Interviewer: The target is a four helix bundle protein from the Microgenomates group: MAQVKFDIYPRIFDVVVFTIRLTQRISKTEANKVIIAQLLRSVTSMGANAEEADGVSSKKDFIHCFTIVRKEGKESSFWVKLLGELNPALKIDCEKIIKELYEIVAIVSKIISRSREH

The starting design is a 72-residue minibinder: MSELKTQEKFGKFFAKQVKARKGQLSPEQYEEMIESVFEAAVALLKELLKNNPNKEELLEEFSEAYHEEIRK

A model of the two together, with the target as the first chain:
Amino acid sequence: MAQVKFDIYPRIFDVVVFTIRLTQRISKTEANKVIIAQLLRSVTSMGANAEEADGVSSKKDFIHCFTIVRKEGKESSFWVKLLGELNPALKIDCEKIIKELYEIVAIVSKIISRSREH
Amino acid sequence: MSELKTQEKFGKFFAKQVKARKGQLSPEQYEEMIESVFEAAVALLKELLKNNPNKEELLEEFSEAYHEEIRK
Repeated sequence: MAQVKFDIYPRIFDVVVFTIRLTQRISKTEANKVIIAQLLRSVTSMGANAEEADGVSSKKDFIHCFTIVRKEGKESSFWVKLLGELNPALKIDCEKIIKELYEIVAIVSKIISRSREH
Repeated sequence: MSELKTQEKFGKFFAKQVKARKGQLSPEQYEEMIESVFEAAVALLKELLKNNPNKEELLEEFSEAYHEEIRK
């Protein structure tokens, strides 16, 4: 339980930083600009809500914050998939981000489920 | 969560993760990481907030939260 919580924060940080670096390498076509704006909003929200979860004392607030992290992680995966399709040169890096986001979402889902049980 | 609180929490999150890696780095590498991560986050926020009328206030909130946490 506690080990899973500690592992998730560094993984969220790493995927956010990698996502920032990826968006800096993308040409600023109109389609890319729209997708990047949505992606940057969702990954920023992941980080902010992860921090909020770390600071709360109630189970209810903890579950709420991680529910948002999960939602934003799924949304981020969707936008990264679109970027990979529109920018084939970056598709391998996009697939790495998507894989990590799926793993983060899976871990967060377990955290939420275990928190509700106790 | 308000726009200001979002930037405060994002700044704290990034700073805490940088601090967590201090033991893996030389003092020089740590200072370089503090700056490099800050610059990446600012670049993200400038793009995210470029049409936001509160852009400067929101960037400052991030910056203050980040650096205050680094100093702890």

How does it sit?

Designer: The structures and binding effects here are all computed, with none tested experimentally. The binder lays two helices across a helical face of the target. From helix 1, Phe10, Phe13 and Phe14 cover a largely nonpolar patch, Lys5, Lys9 and Lys16 pair with acidic residues, and Arg21 reaches target Asp14. Helix 2 adds Val37, Leu44 and Leu48. This design is the current lead.

Interviewer: Does F10M with E47D compromise recognition of the target?

Designer: Yes, predicted recognition is badly compromised. In the current lead, binder Phe10 rests on target Val16, Thr44 and Gly47, and binder Glu47 lies against target Leu40. The variant has no reliable placement. Losing the flat ring or shortening the acid could each cost packing, but their effects can't be separated.

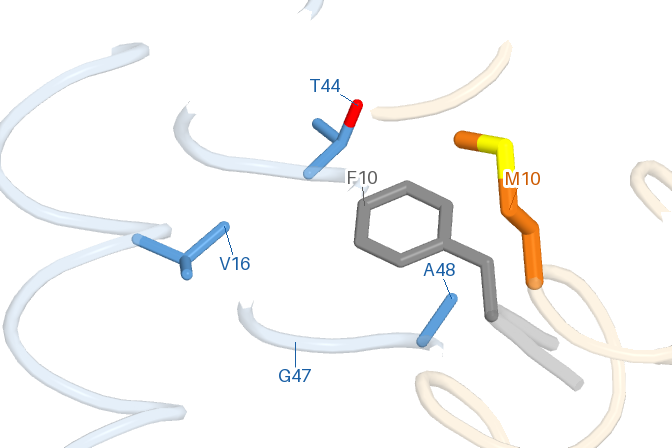
F10M is shown with the old side chain gray, the new one orange, and target Val16, Thr44, Gly47 and Ala48 blue. In every panel, a dashed line is a polar contact in that particular model; a bond that most other predictions lack is treated as absent in the text.

Interviewer: Evaluate the effect of R21L on affinity.

Designer: Predicted affinity drops sharply. Binder Arg21 lies against target Phe13 and forms a salt bridge with target Asp14. Leucine can't supply that charge, which may explain the loss, though its own contacts are uncertain.

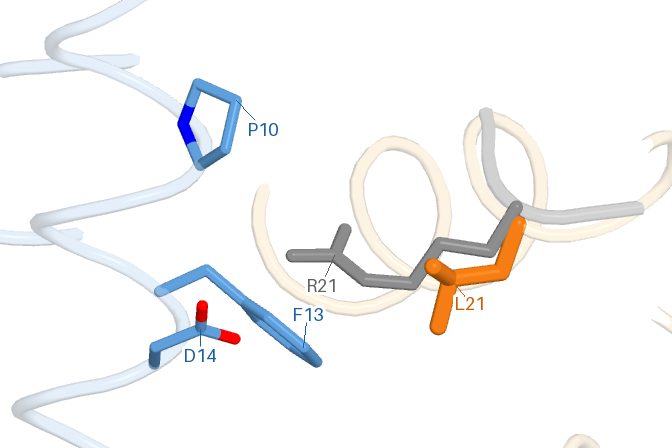
R21L is overlaid on the earlier pose beside target Pro10, Phe13 and Asp14.

Interviewer: Does T6M reduce binding?

Designer: Yes, it greatly reduces modelled binding. Thr6, in binder helix 1, only grazes target Thr44 and Ala48, while methionine settles against that alanine. These contacts don't explain the loss.

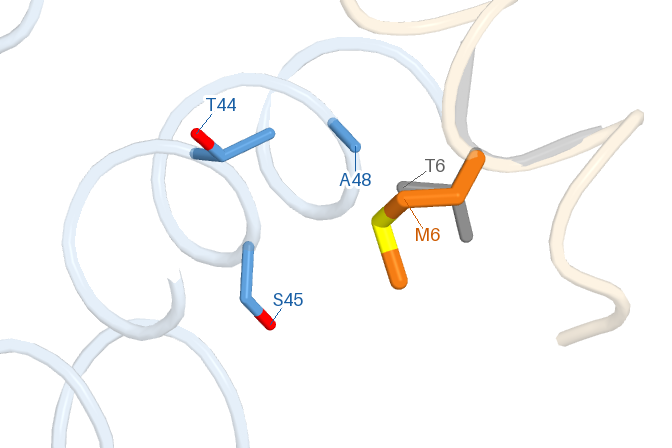
T6M is shown near target Thr44, Ser45 and Ala48.

Interviewer: Should I prioritize E47P when choosing binders to make?

Designer: No, predicted binding falls steeply. Binder Glu47 touches target Leu40 from within helix 2. Proline lacks the backbone hydrogen that a helix needs, so it may distort this stretch, and no dependable arrangement emerges.

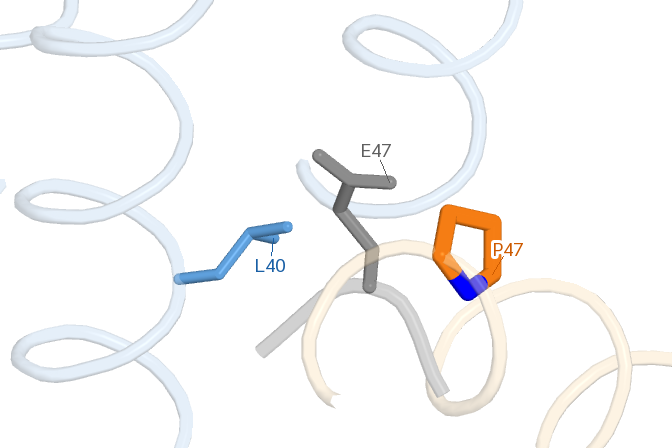
E47P is shown beside target Leu40.

Interviewer: What would you expect T6V with F10V to do to binding?

Designer: Probably weaken it a great deal. Neither valine can be placed with confidence. Valine resembles binder Thr6 in shape but is much smaller than binder Phe10, so it might leave target Val16 and Gly47 uncovered. Either mutation could be responsible.

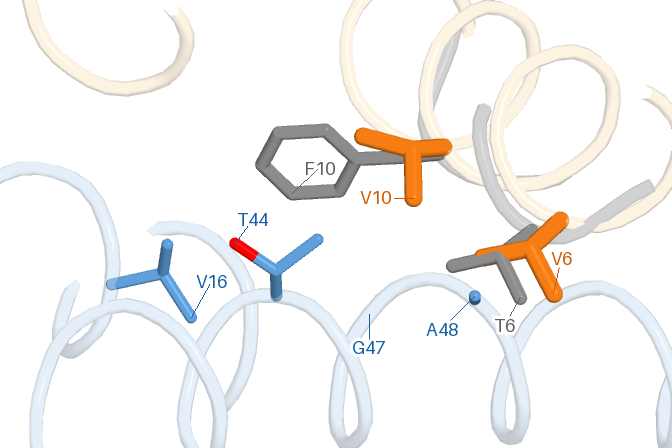
F10V and T6V are overlaid on the earlier pose near target Val16, Thr44, Gly47 and Ala48.

Interviewer: Would you keep or drop the design with T6D and F13I?

Designer: Drop it; computed binding suffers heavily, and the pose is uncertain. Binder Phe13 nestles among target Tyr9, Ile12, Phe13, Gly47, Ala50 and Glu51, a space isoleucine may underfill. Aspartate also puts a charge where threonine skimmed target Ala48, so both could contribute.

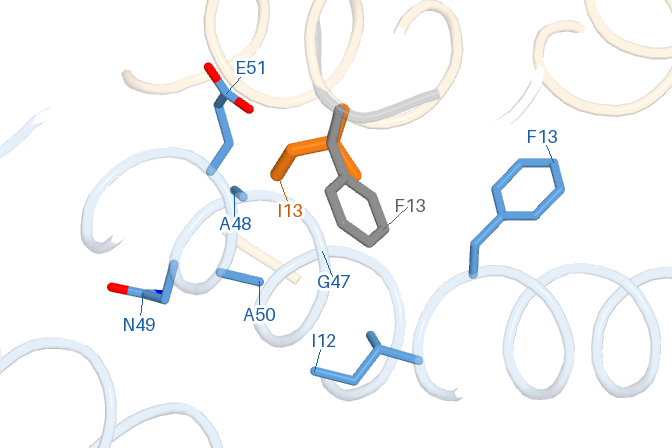
F13I is overlaid on the earlier pose among target Ile12, Phe13, Gly47, Ala50 and Glu51.

Interviewer: Does M1Y compromise recognition?

Designer: Yes, severely, according to the prediction. Met1, at the binder's tip, lies over target Ala48, Asn49 and Glu52. A rigid ring may fit there less easily than a flexible chain, but there is no trustworthy pose to confirm that.

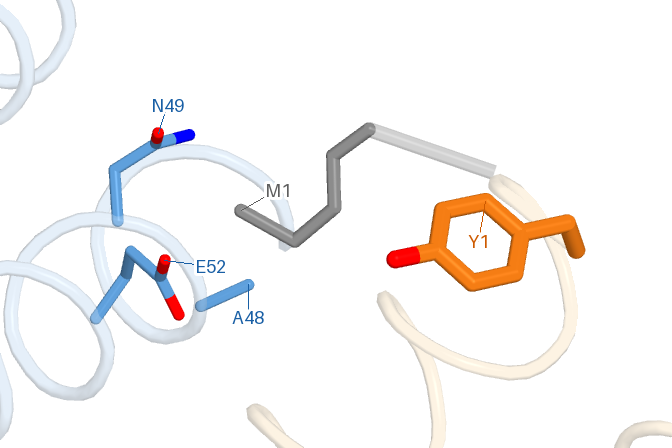
M1Y is overlaid on the earlier pose by target Ala48, Asn49 and Glu52.

Interviewer: How does V37A affect affinity?

Designer: Expected affinity decreases greatly. Val37, on binder helix 2, presses against target Phe13, whereas alanine makes no lasting contact with the target. It is probably too short to reach the ring.

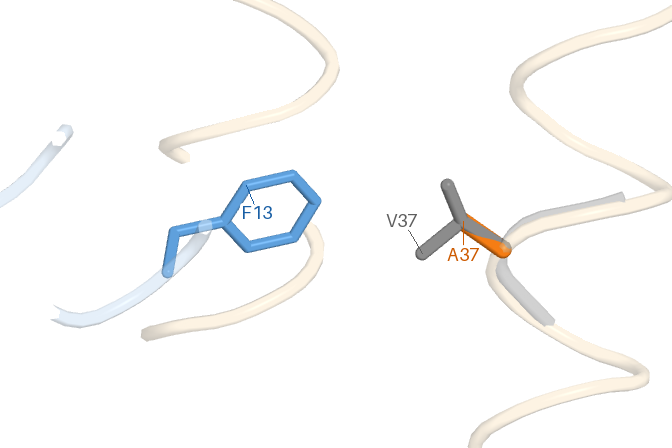
V37A is shown beside target Phe13.

Interviewer: Does F14L with R71A reduce binding?

Designer: No, it increases predicted binding, and this design becomes the current lead. Binder Phe14 touches target Phe13, Val16, Val17 and Ile20. Leucine keeps only target Phe13, but binder Val18 and Met33 now meet that ring too, perhaps because the smaller side chain lets them close in. Binder position 71, on helix 3, has no stable target contact before or after. Neither mutation appears alone, so the credit stays with the pair.

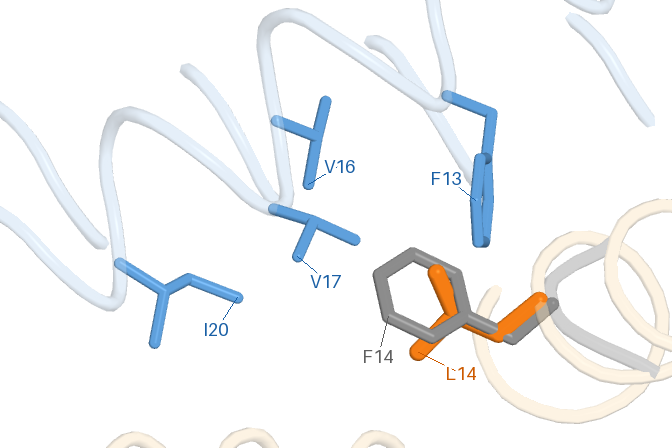
F14L is shown with target Phe13, Val16, Val17 and Ile20.

Interviewer: Should I prioritize adding F10Y?

Designer: No, modelled binding falls far below the current lead's. Binder Phe10 sits against target Val16, Thr44 and Gly47. Tyrosine's placement is unresolved, but its hydroxyl may be crowded there, or buried without a hydrogen-bond partner.

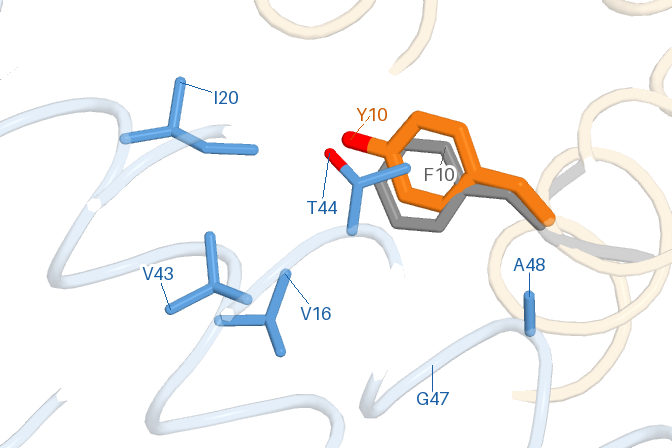
F10Y is overlaid on the earlier pose near target Val16, Val43, Thr44 and Gly47.

Interviewer: What would you expect from M33F, if anything?

Designer: Probably nothing; predicted binding is about the same, so the current lead stays. On binder helix 2, both methionine and phenylalanine touch target Phe13, suggesting that either nonpolar side chain serves.

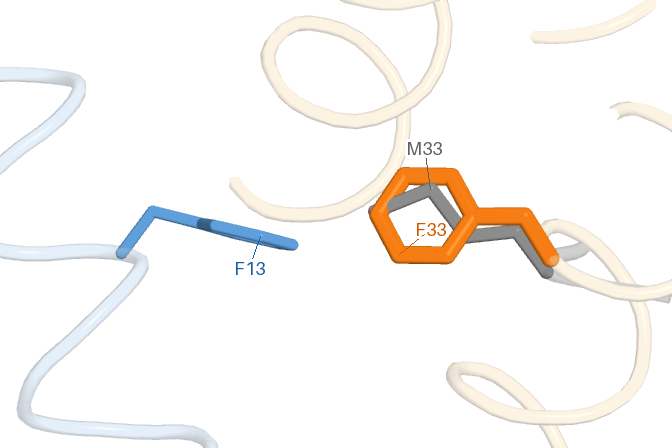
M33F is shown beside target Phe13.

Interviewer: Would you keep or drop F13N with R21P?

Designer: Drop it; predicted binding suffers badly, with no convincing pose. Asparagine replaces the binder ring lodged by target Tyr9 and Gly47 with a small polar group. Proline removes the salt bridge to target Asp14 and may disturb helix 1. Either could be enough.

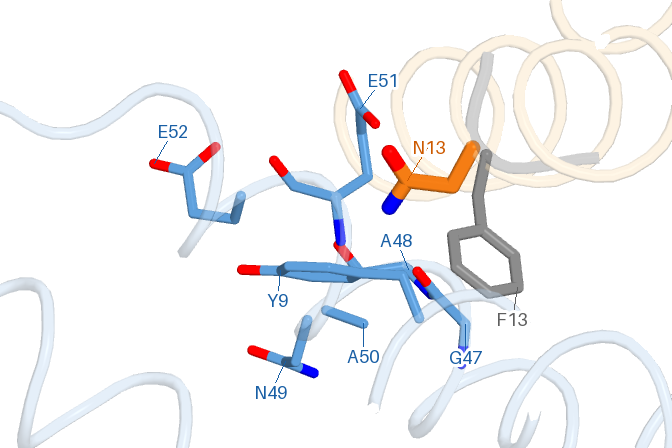
F13N is overlaid on the earlier pose near target Tyr9, Gly47, Ala50 and Glu51.

Interviewer: Does K16N with L44K compromise recognition?

Designer: Yes, computed recognition is far poorer. Binder Lys16 forms salt bridges with target Glu51 and Asp54, and binder Leu44 covers target Ile20 and Leu40. The new contacts are unclear, but the pair removes a well-matched charge and adds one at a greasy patch, both plausible costs.

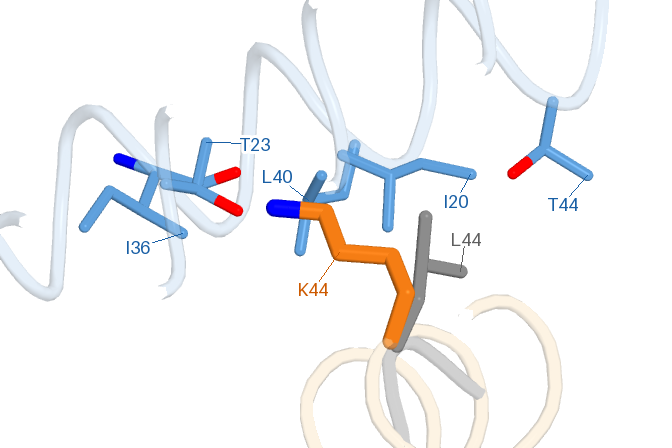
L44K is overlaid on the earlier pose near target Ile20, Thr23, Ile36 and Leu40.

Interviewer: Evaluate the effect of F13Y on affinity.

Designer: Predicted affinity decreases sharply, and the binder's placement becomes doubtful. Binder Phe13 is surrounded by target residues including Tyr9, Ile12 and Ala50, which may leave no room or partner for an added hydroxyl.

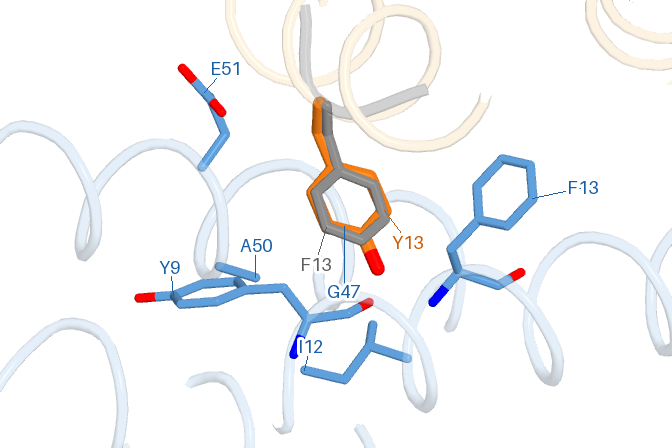
F13Y is overlaid on the earlier pose among target Tyr9, Ile12, Phe13 and Ala50.

Interviewer: Does L44M reduce binding?

Designer: No, modelled binding increases, so the mutation joins the current lead. Methionine keeps leucine's contacts with target Ile20 and Leu40. Meanwhile, the backbone of binder Ala40 gains a hydrogen bond to target Gln24, and binder Leu48 reaches target Ala37. The unbranched side chain may let helix 2 settle more snugly.

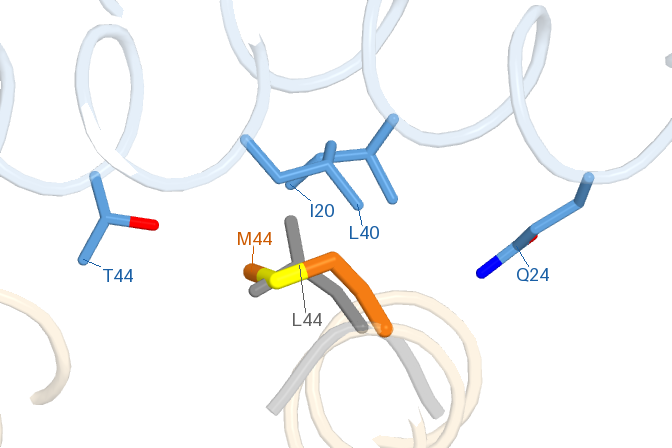
L44M is shown with target Ile20, Gln24, Leu40 and Thr44.

Interviewer: Should I prioritize R21K?

Designer: There's no particular reason to; expected binding is essentially unchanged, and the current lead keeps arginine. Lysine loses the contact with target Phe13 but preserves the salt bridge to target Asp14. Together with R21L, this suggests that the charge is what matters.

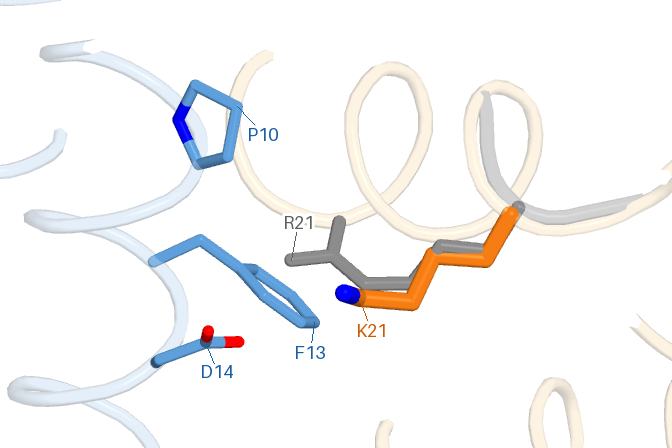
R21K is shown near target Pro10, Phe13 and Asp14.

Interviewer: Which design comes out best overall?

Designer: The one carrying F14L, L44M and R71A, which is predicted to bind far better than the start: MSELKTQEKFGKFLAKQVKARKGQLSPEQYEEMIESVFEAAVAMLKELLKNNPNKEELLEEFSEAYHEEIAK

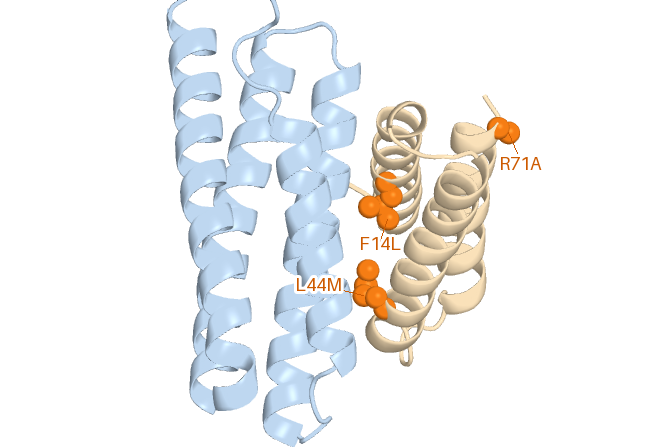
The final complex shows the target pale blue, the binder pale orange, and the side chains changed by F14L, L44M and R71A as orange spheres.

Interviewer: What does this target want from a binder?

Designer: The predictions favor phenylalanine at binder positions 10 and 13, where even tyrosine fares poorly. They favor nonpolar side chains around target Phe13: binder Val18, Val37, methionine or phenylalanine at 33, and Leu14, though that leucine is judged only alongside Ala71. Over target Ile20 and Leu40, methionine is preferred to leucine at binder position 44.

Around that core, the models favor a positive charge at binder position 21 for target Asp14, and they retain binder lysines facing target Glu51, Glu52 and Asp54. They also support keeping the binder's Met1 and Thr6. They argue against shrinking binder Val37, putting proline in the interface helices and, less certainly, placing a charge on the nonpolar patch.